A phenylalanine set in a β-strand, among leucines and isoleucines and with charged residues at the margins, marks the site considered here. The target is a phospholipase D from a Desulfobacteraceae bacterium, possibly a single domain of it, and the binder is a helical miniprotein of 64 residues. Nothing has been tested at the bench: structures and effects on binding are all model predictions.

Target sequence: MEGILQILFGPEDRIMDYLMKEFFSAQGSIDIVVFLLGSKTIANTLVKAHQRGVAVRMIIDGKVARTRNSKHGFLVEKGIDVRTIRVTGGSMHSKFILIDSKKVIAGSTNLTNDANYRNHELMFVSEDPSIIERFSTKFEALLNGGNKQTPRSGERGR

Starting binder: MPDTLTKKDLKELREFAKSFKKDKPKAKLLLDLLKDPDILAAIASEAAKNGLSPIEVLKNIVKN

The two are predicted to dock like this:
Amino acid sequence: MEGILQILFGPEDRIMDYLMKEFFSAQGSIDIVVFLLGSKTIANTLVKAHQRGVAVRMIIDGKVARTRNSKHGFLVEKGIDVRTIRVTGGSMHSKFILIDSKKVIAGSTNLTNDANYRNHELMFVSEDPSIIERFSTKFEALLNGGNKQTPRSGERGR
Amino acid sequence: MPDTLTKKDLKELREFAKSFKKDKPKAKLLLDLLKDPDILAAIASEAAKNGLSPIEVLKNIVKN
């Protein structure tokens, strides 16, 4: 029996193109743990998935969420469940994406400007159900400890 | 459930990552990957499921 594990190396494996295809193809859910969402293109793609009925959930680092570079506010305004937590920095073990509860993509890549195409990045990809369960359990634990973000435009008639 | 690797397994995995000396970015990325306990657990689980050693698993996934 051969595993379904693979490793993608940026820039040669075009990791952002891979991620965009996965987001376009998602039918049920997209769960994201990331330090930074800085790409308008990726943010728009996630909003489109949400608008077509995909359950999009994002966990982002609370310090990074306060920077002007973060596009998470756009997701919140569109009704996407975004939560902030303290996510440990700099390593691949804190950054992962679950697609349809059937694929995990974990690695060093932040969801930043497309200009990061020159960065040497690595992403681990697995469709193994036991590995999916491990990452899904981690996601739910992080989500339950996170601070849910609310739209700035809500409840203006205070 | 064995979701960790022995010290011998970890040493073998690290030596394999270092063998990419002609591709230093790749070697560094692989060494960083091997610091992630969730990834190590994934390697261990894959090894157990397929009757492979952890090093065989890592070699297989790097070839893709």

Each mutant is made from the best design so far, the incumbent, and compared with it. The starting binder, which the model cannot place reliably on the target, is the first incumbent.

The first mutant carries S45V in the binder's third helix, where the serine has no defined partner. It is predicted to outperform the starting design and becomes the incumbent. V45 rests against target I131, suggesting that a small hydrophobic side chain suits this helical surface better than a hydroxyl.

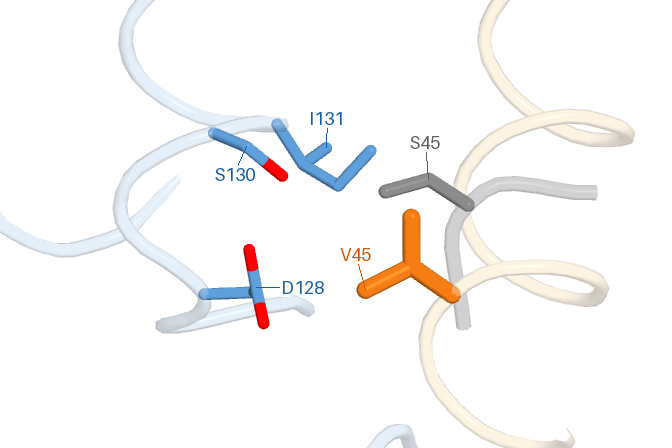
S45V near target D128, S130 and I131, with the old side chain in gray, the new in orange and target residues in blue. Dashes in these pictures mark polar contacts in a single prediction; the text goes by what most predictions agree on, which may be fewer bonds.

D36S changes a binder loop aspartate that only grazes target K138. The edit is predicted to hurt binding, and the binder's placement becomes uncertain. Lost attraction to the lysine may contribute, although so marginal a contact is a thin explanation.

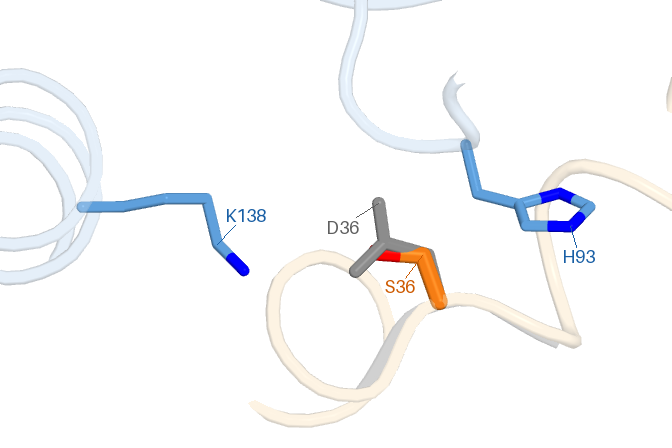
D36S with target H93 and K138.

P25T replaces a proline in the binder's second helix that lies against target H120. The computed effect on binding is neutral, so the proline stays. Threonine meets the same histidine, which implies that the contact does not require a proline ring.

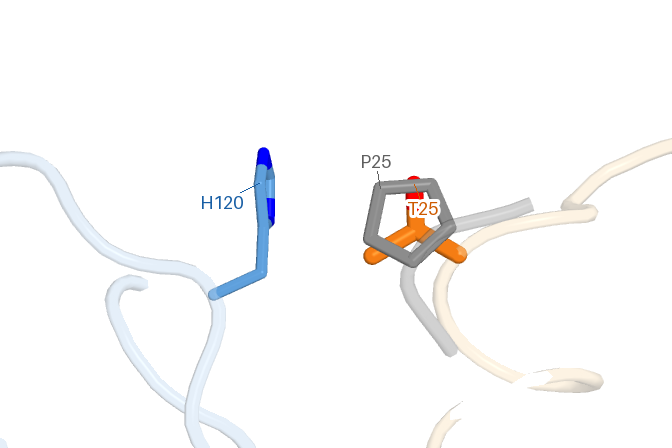
P25T beside target H120.

L29S/I39V alters binder L29, which covers target H120, E121 and L122, together with binder I39, which touches target F124. According to the prediction, the pair makes the binder far worse at holding the target. No reliable arrangement remains. Both edits remove hydrophobic surface, a plausible cause, but their shares cannot be separated.

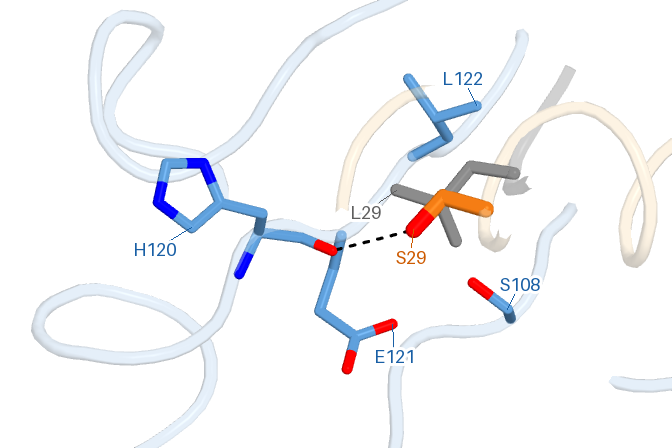
L29S, from the double mutant, with target S108, H120, E121 and L122.

L29W puts tryptophan in place of the same leucine over target H120, E121 and L122. Predicted binding is much weaker, and the complex is no longer well defined. The rigid indole is probably too bulky for the space that leucine occupies.

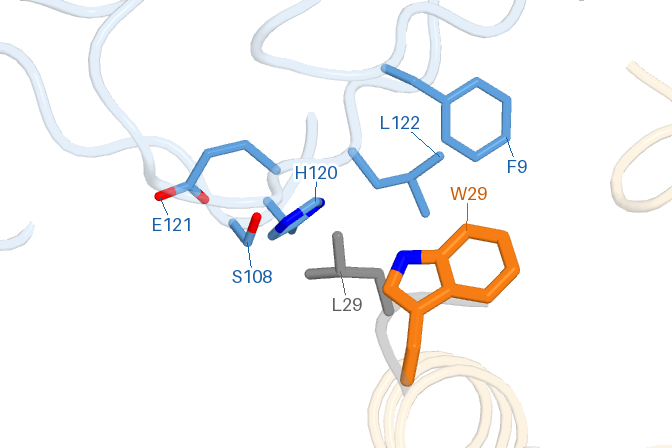
L29W with target F9, H120, E121 and L122.

V45Y exchanges the binder valine on target I131 for tyrosine. The mutant is predicted to underperform the incumbent and has no dependable position on the target. With valine ahead of both serine and tyrosine, this spot appears to favor a side chain that is nonpolar and compact.

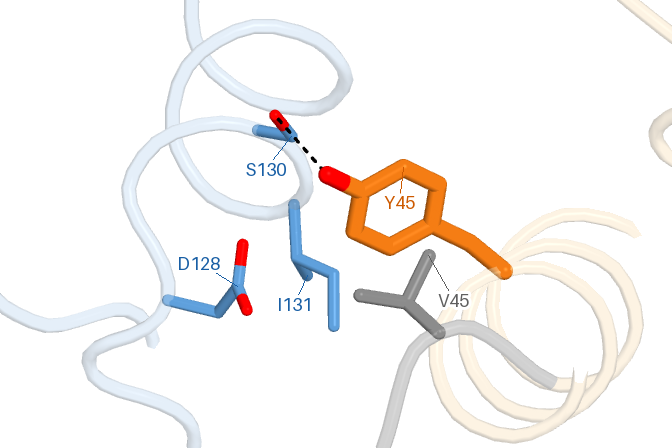
V45Y near target D128, S130 and I131.

L29W/I61L combines the tryptophan with an edit in the binder's fourth helix. In the incumbent, L29 contacts target H120, E121 and L122, while I61 lies along target L5, Q6 and I7. The pair is computed to hurt binding severely, leaving the binder's position unresolved. L29W alone does likewise, so little can be inferred about I61L beyond its failure to compensate.

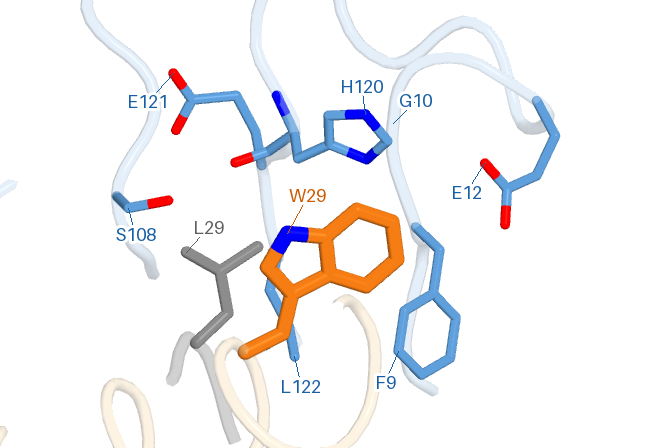
L29W, from the mutant that also carries I61L, with target F9, H120, E121 and L122.

D36Y places an aromatic ring at the binder loop position that brushes target K138. The predicted effect is strongly unfavorable, and the model cannot settle the complex. Serine and tyrosine both remove the negative charge, and tyrosine may also crowd the neighboring target surface, which would account for its larger penalty.

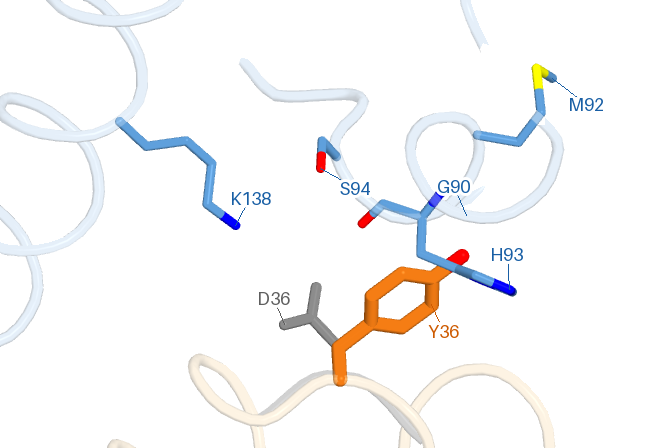
D36Y, laid onto the earlier design's pose, with target M92, H93, S94 and K138.

I39F enlarges the third-helix residue of the binder that touches target F124. According to the prediction, it makes the binder better at holding the target, and it is carried forward. F39 reaches target I7 as well as F124, while binder A42 trades F124 for target L5, which binder I43 now also meets. The ring seems to fill a hydrophobic space between target strands that isoleucine leaves partly empty.

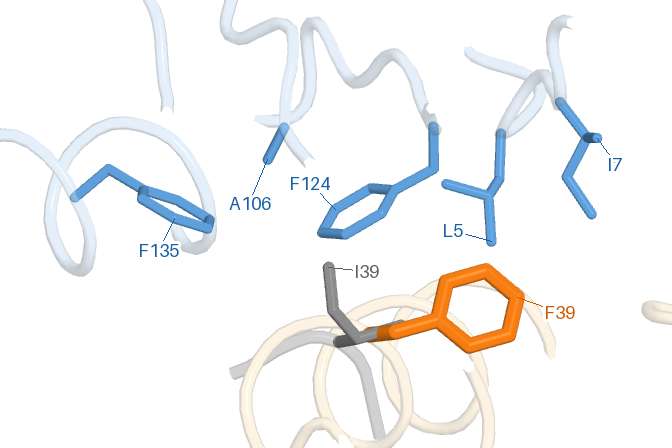
I39F among target L5, I7, F124 and F135.

I61A shortens the binder side chain that, in this incumbent, leans on target L5 and I7. Predicted binding is stronger, and the mutant takes over as incumbent. A61 contacts target L5, Q6 and I7 and forms a backbone-to-backbone hydrogen bond with I7. Elsewhere, binder K26 gains a salt bridge to target E12, and binder F39 picks up target L5 as I43 recedes from it. A smaller side chain presumably lets the main chains approach closely enough to bond.

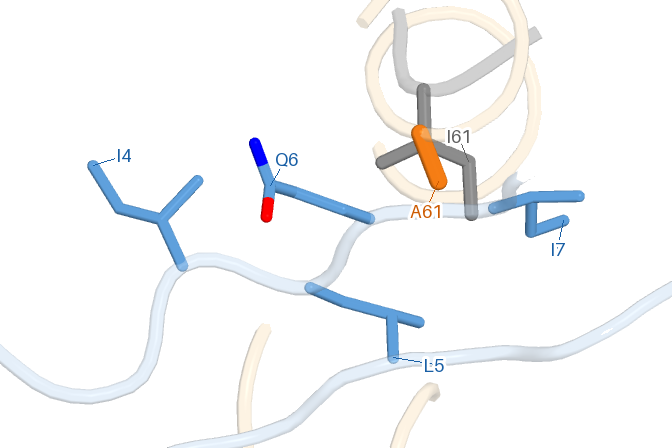
I61A beside target I4, L5, Q6 and I7.

E46Q removes the charge from a binder glutamate that touches target I4 and hydrogen-bonds to the backbone of target L5. The mutant is predicted to perform like the incumbent and is not retained. Glutamine preserves both interactions, so the charge appears dispensable. Binder L33 gains contact with target I7, while binder V62 loses target F9.

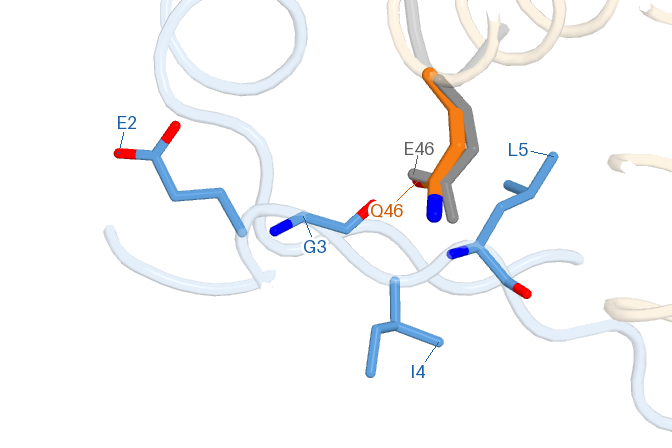
E46Q near target E2, G3, I4 and L5.

F39S substitutes serine for the binder ring that spans target L5, I7 and F124. The edit is computed to hurt binding badly. S39 retains only F124, and binder A42 parts from target L5. A small polar residue probably leaves the hydrophobic space unfilled.

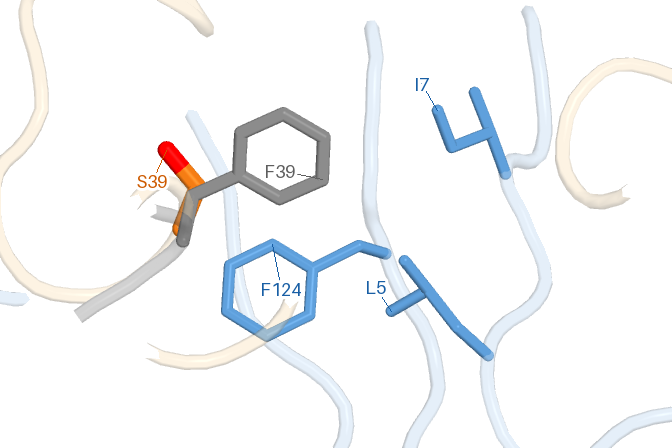
F39S with target L5, I7 and F124.

L29M introduces methionine where the binder leucine covers target H120, E121 and L122. The prediction for binding is neutral, and leucine remains. Methionine keeps the same partners, probably because it is similar in volume and, unlike tryptophan, flexible enough to adapt.

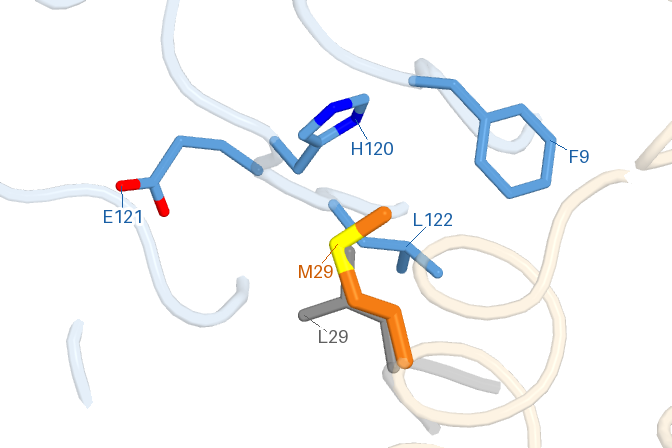
L29M with target F9, H120, E121 and L122.

I43K places a positive charge at a third-helix position of the binder that now only skims target L5. The model predicts a binder far worse at holding the target, with no well-defined placement. The slight original contact does not explain this. Lysine may bring charge too near the hydrophobic patch, or disturb the packing of the binder's own helices.

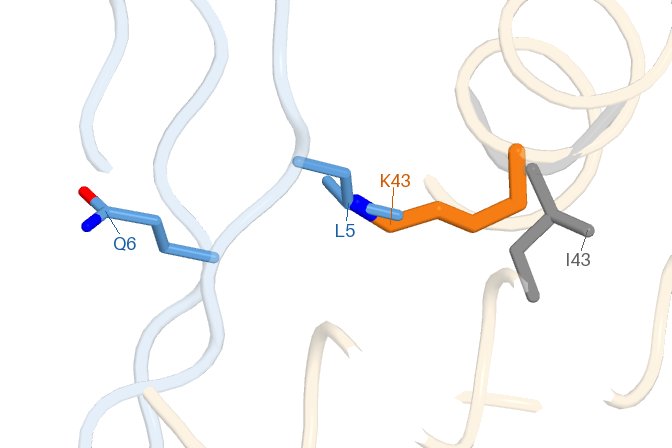
I43K, laid onto the earlier design's pose, near target L5 and Q6.

K63N alters a residue near the binder's C-terminus that has no consistent contact with the target. Predicted binding is essentially the same, and the edit is set aside. The asparagine likewise finds no partner. The salt bridge between binder K26 and target E12 disappears without evident cost, suggesting that it contributes little.

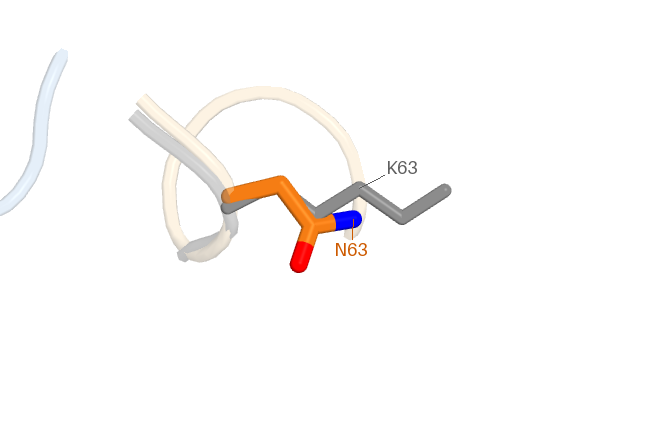
K63N, with no target residue close enough to be drawn.

L33V/E46Q trims the binder leucine lying on target L122 and F124, and again replaces the glutamate that engages target I4 and the backbone of L5. The mutant is predicted to outperform the incumbent, and both edits are carried forward. V33 keeps the leucine's partners, while Q46 keeps the glutamate's and adds a hydrogen bond to the backbone of target G3. Since E46Q alone is neutral, the gain presumably comes from L33V or from the combination. The smaller valine may let the binder settle so that the amide reaches G3.

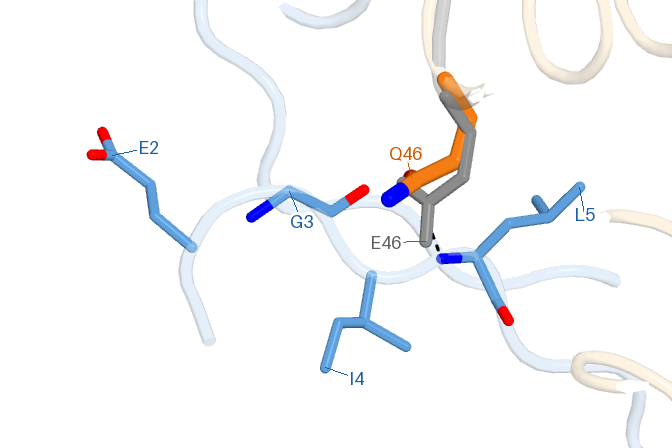
E46Q, from the mutant that also carries L33V, near target G3, I4 and L5.

F39V sets a β-branched side chain in place of the binder ring that contacts target L5, I7 and F124. The edit is predicted to hurt binding greatly. V39 reaches only F124, and binder V33 loses that residue, although binder V62 gains target I7. Taken with isoleucine and serine, valine suggests that this position needs reach as well as hydrophobicity.

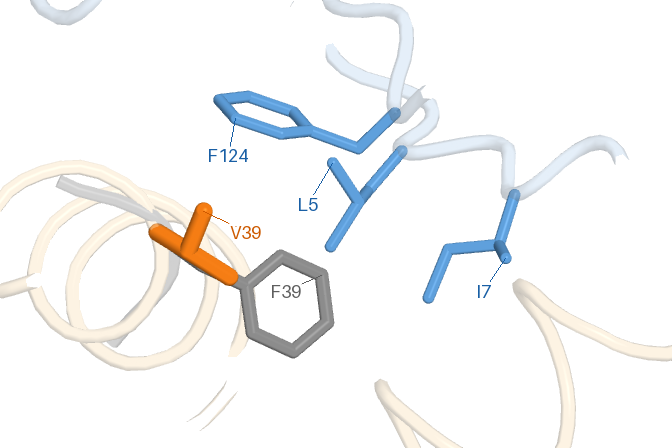
F39V with target L5, I7 and F124.

I43V removes a single carbon from the binder residue at the fringe of target L5. The computed effect on binding is neutral, and the incumbent stands. Valine touches L5 just as lightly. Set against lysine, this implies that nonpolar character matters more here than exact size.

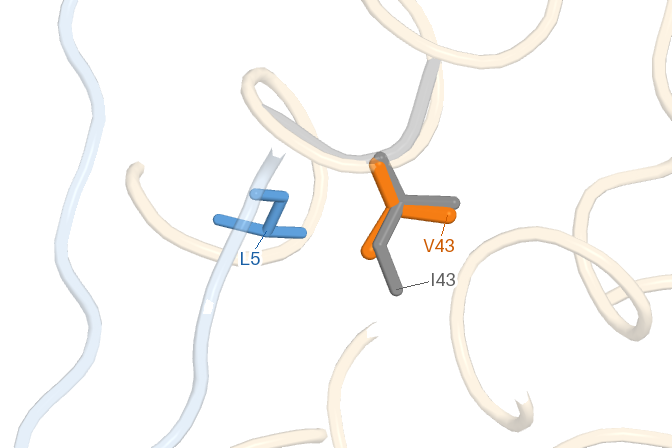
I43V near target L5.

F20L changes a residue in the binder's first helix that makes no lasting contact with the target. According to the prediction, the binder is no better or worse at holding the target, and F20 is kept. Leucine also stays clear of the interface, which probably explains the indifference.

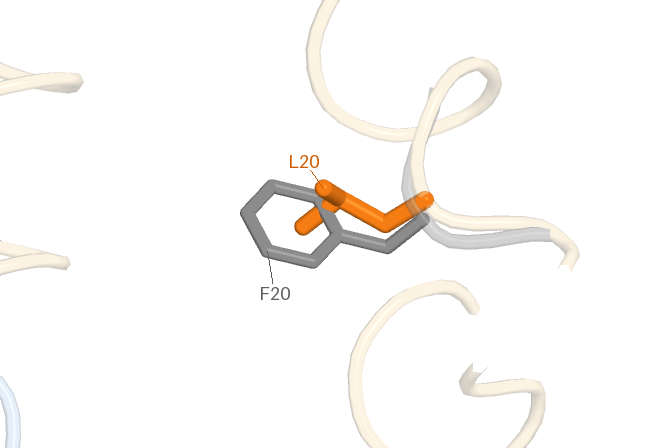
F20L, with no target residue near enough to be drawn.

The best design overall carries L33V/I39F/S45V/E46Q/I61A. It is predicted to bind far better than the starting design, and its interface is modelled with confidence.

Final binder: MPDTLTKKDLKELREFAKSFKKDKPKAKLLLDVLKDPDFLAAIAVQAAKNGLSPIEVLKNAVKN

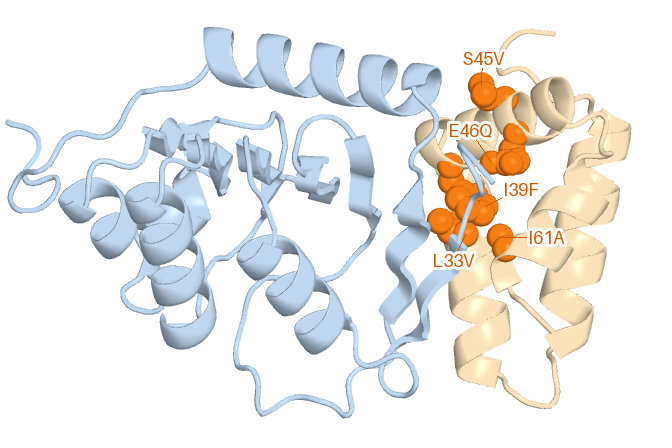
The whole final complex, with the target in pale blue, the binder in pale orange and side chains that differ from the start as orange spheres.

The predictions favor a binder that covers the target's hydrophobic strands with carefully sized side chains. At the center, phenylalanine at binder position 39 spans target L5, I7 and F124. Leucine or methionine at binder 29 covers target H120, E121 and L122, with binder L30 and V33 extending the patch across target F9, L122 and F124. A compact valine suits binder 45, against target I131, and alanine at binder 61 appears to allow a backbone hydrogen bond with target I7.

Polar groups occupy the rim. Glutamine at binder 46, favored in company with V33, bonds to the backbone of target G3 and L5. Binder D38 pairs with target R134 and K138, and binder K49 with target D128, though neither position was varied. Binder positions 20, 25 and 63 tolerate the edits tried. The predictions argue against small residues at binder 39, large aromatics at 29 and 45, and lysine in place of isoleucine or valine at 43. They also favor keeping binder D36, whose replacement is costly despite its marginal contact with the target.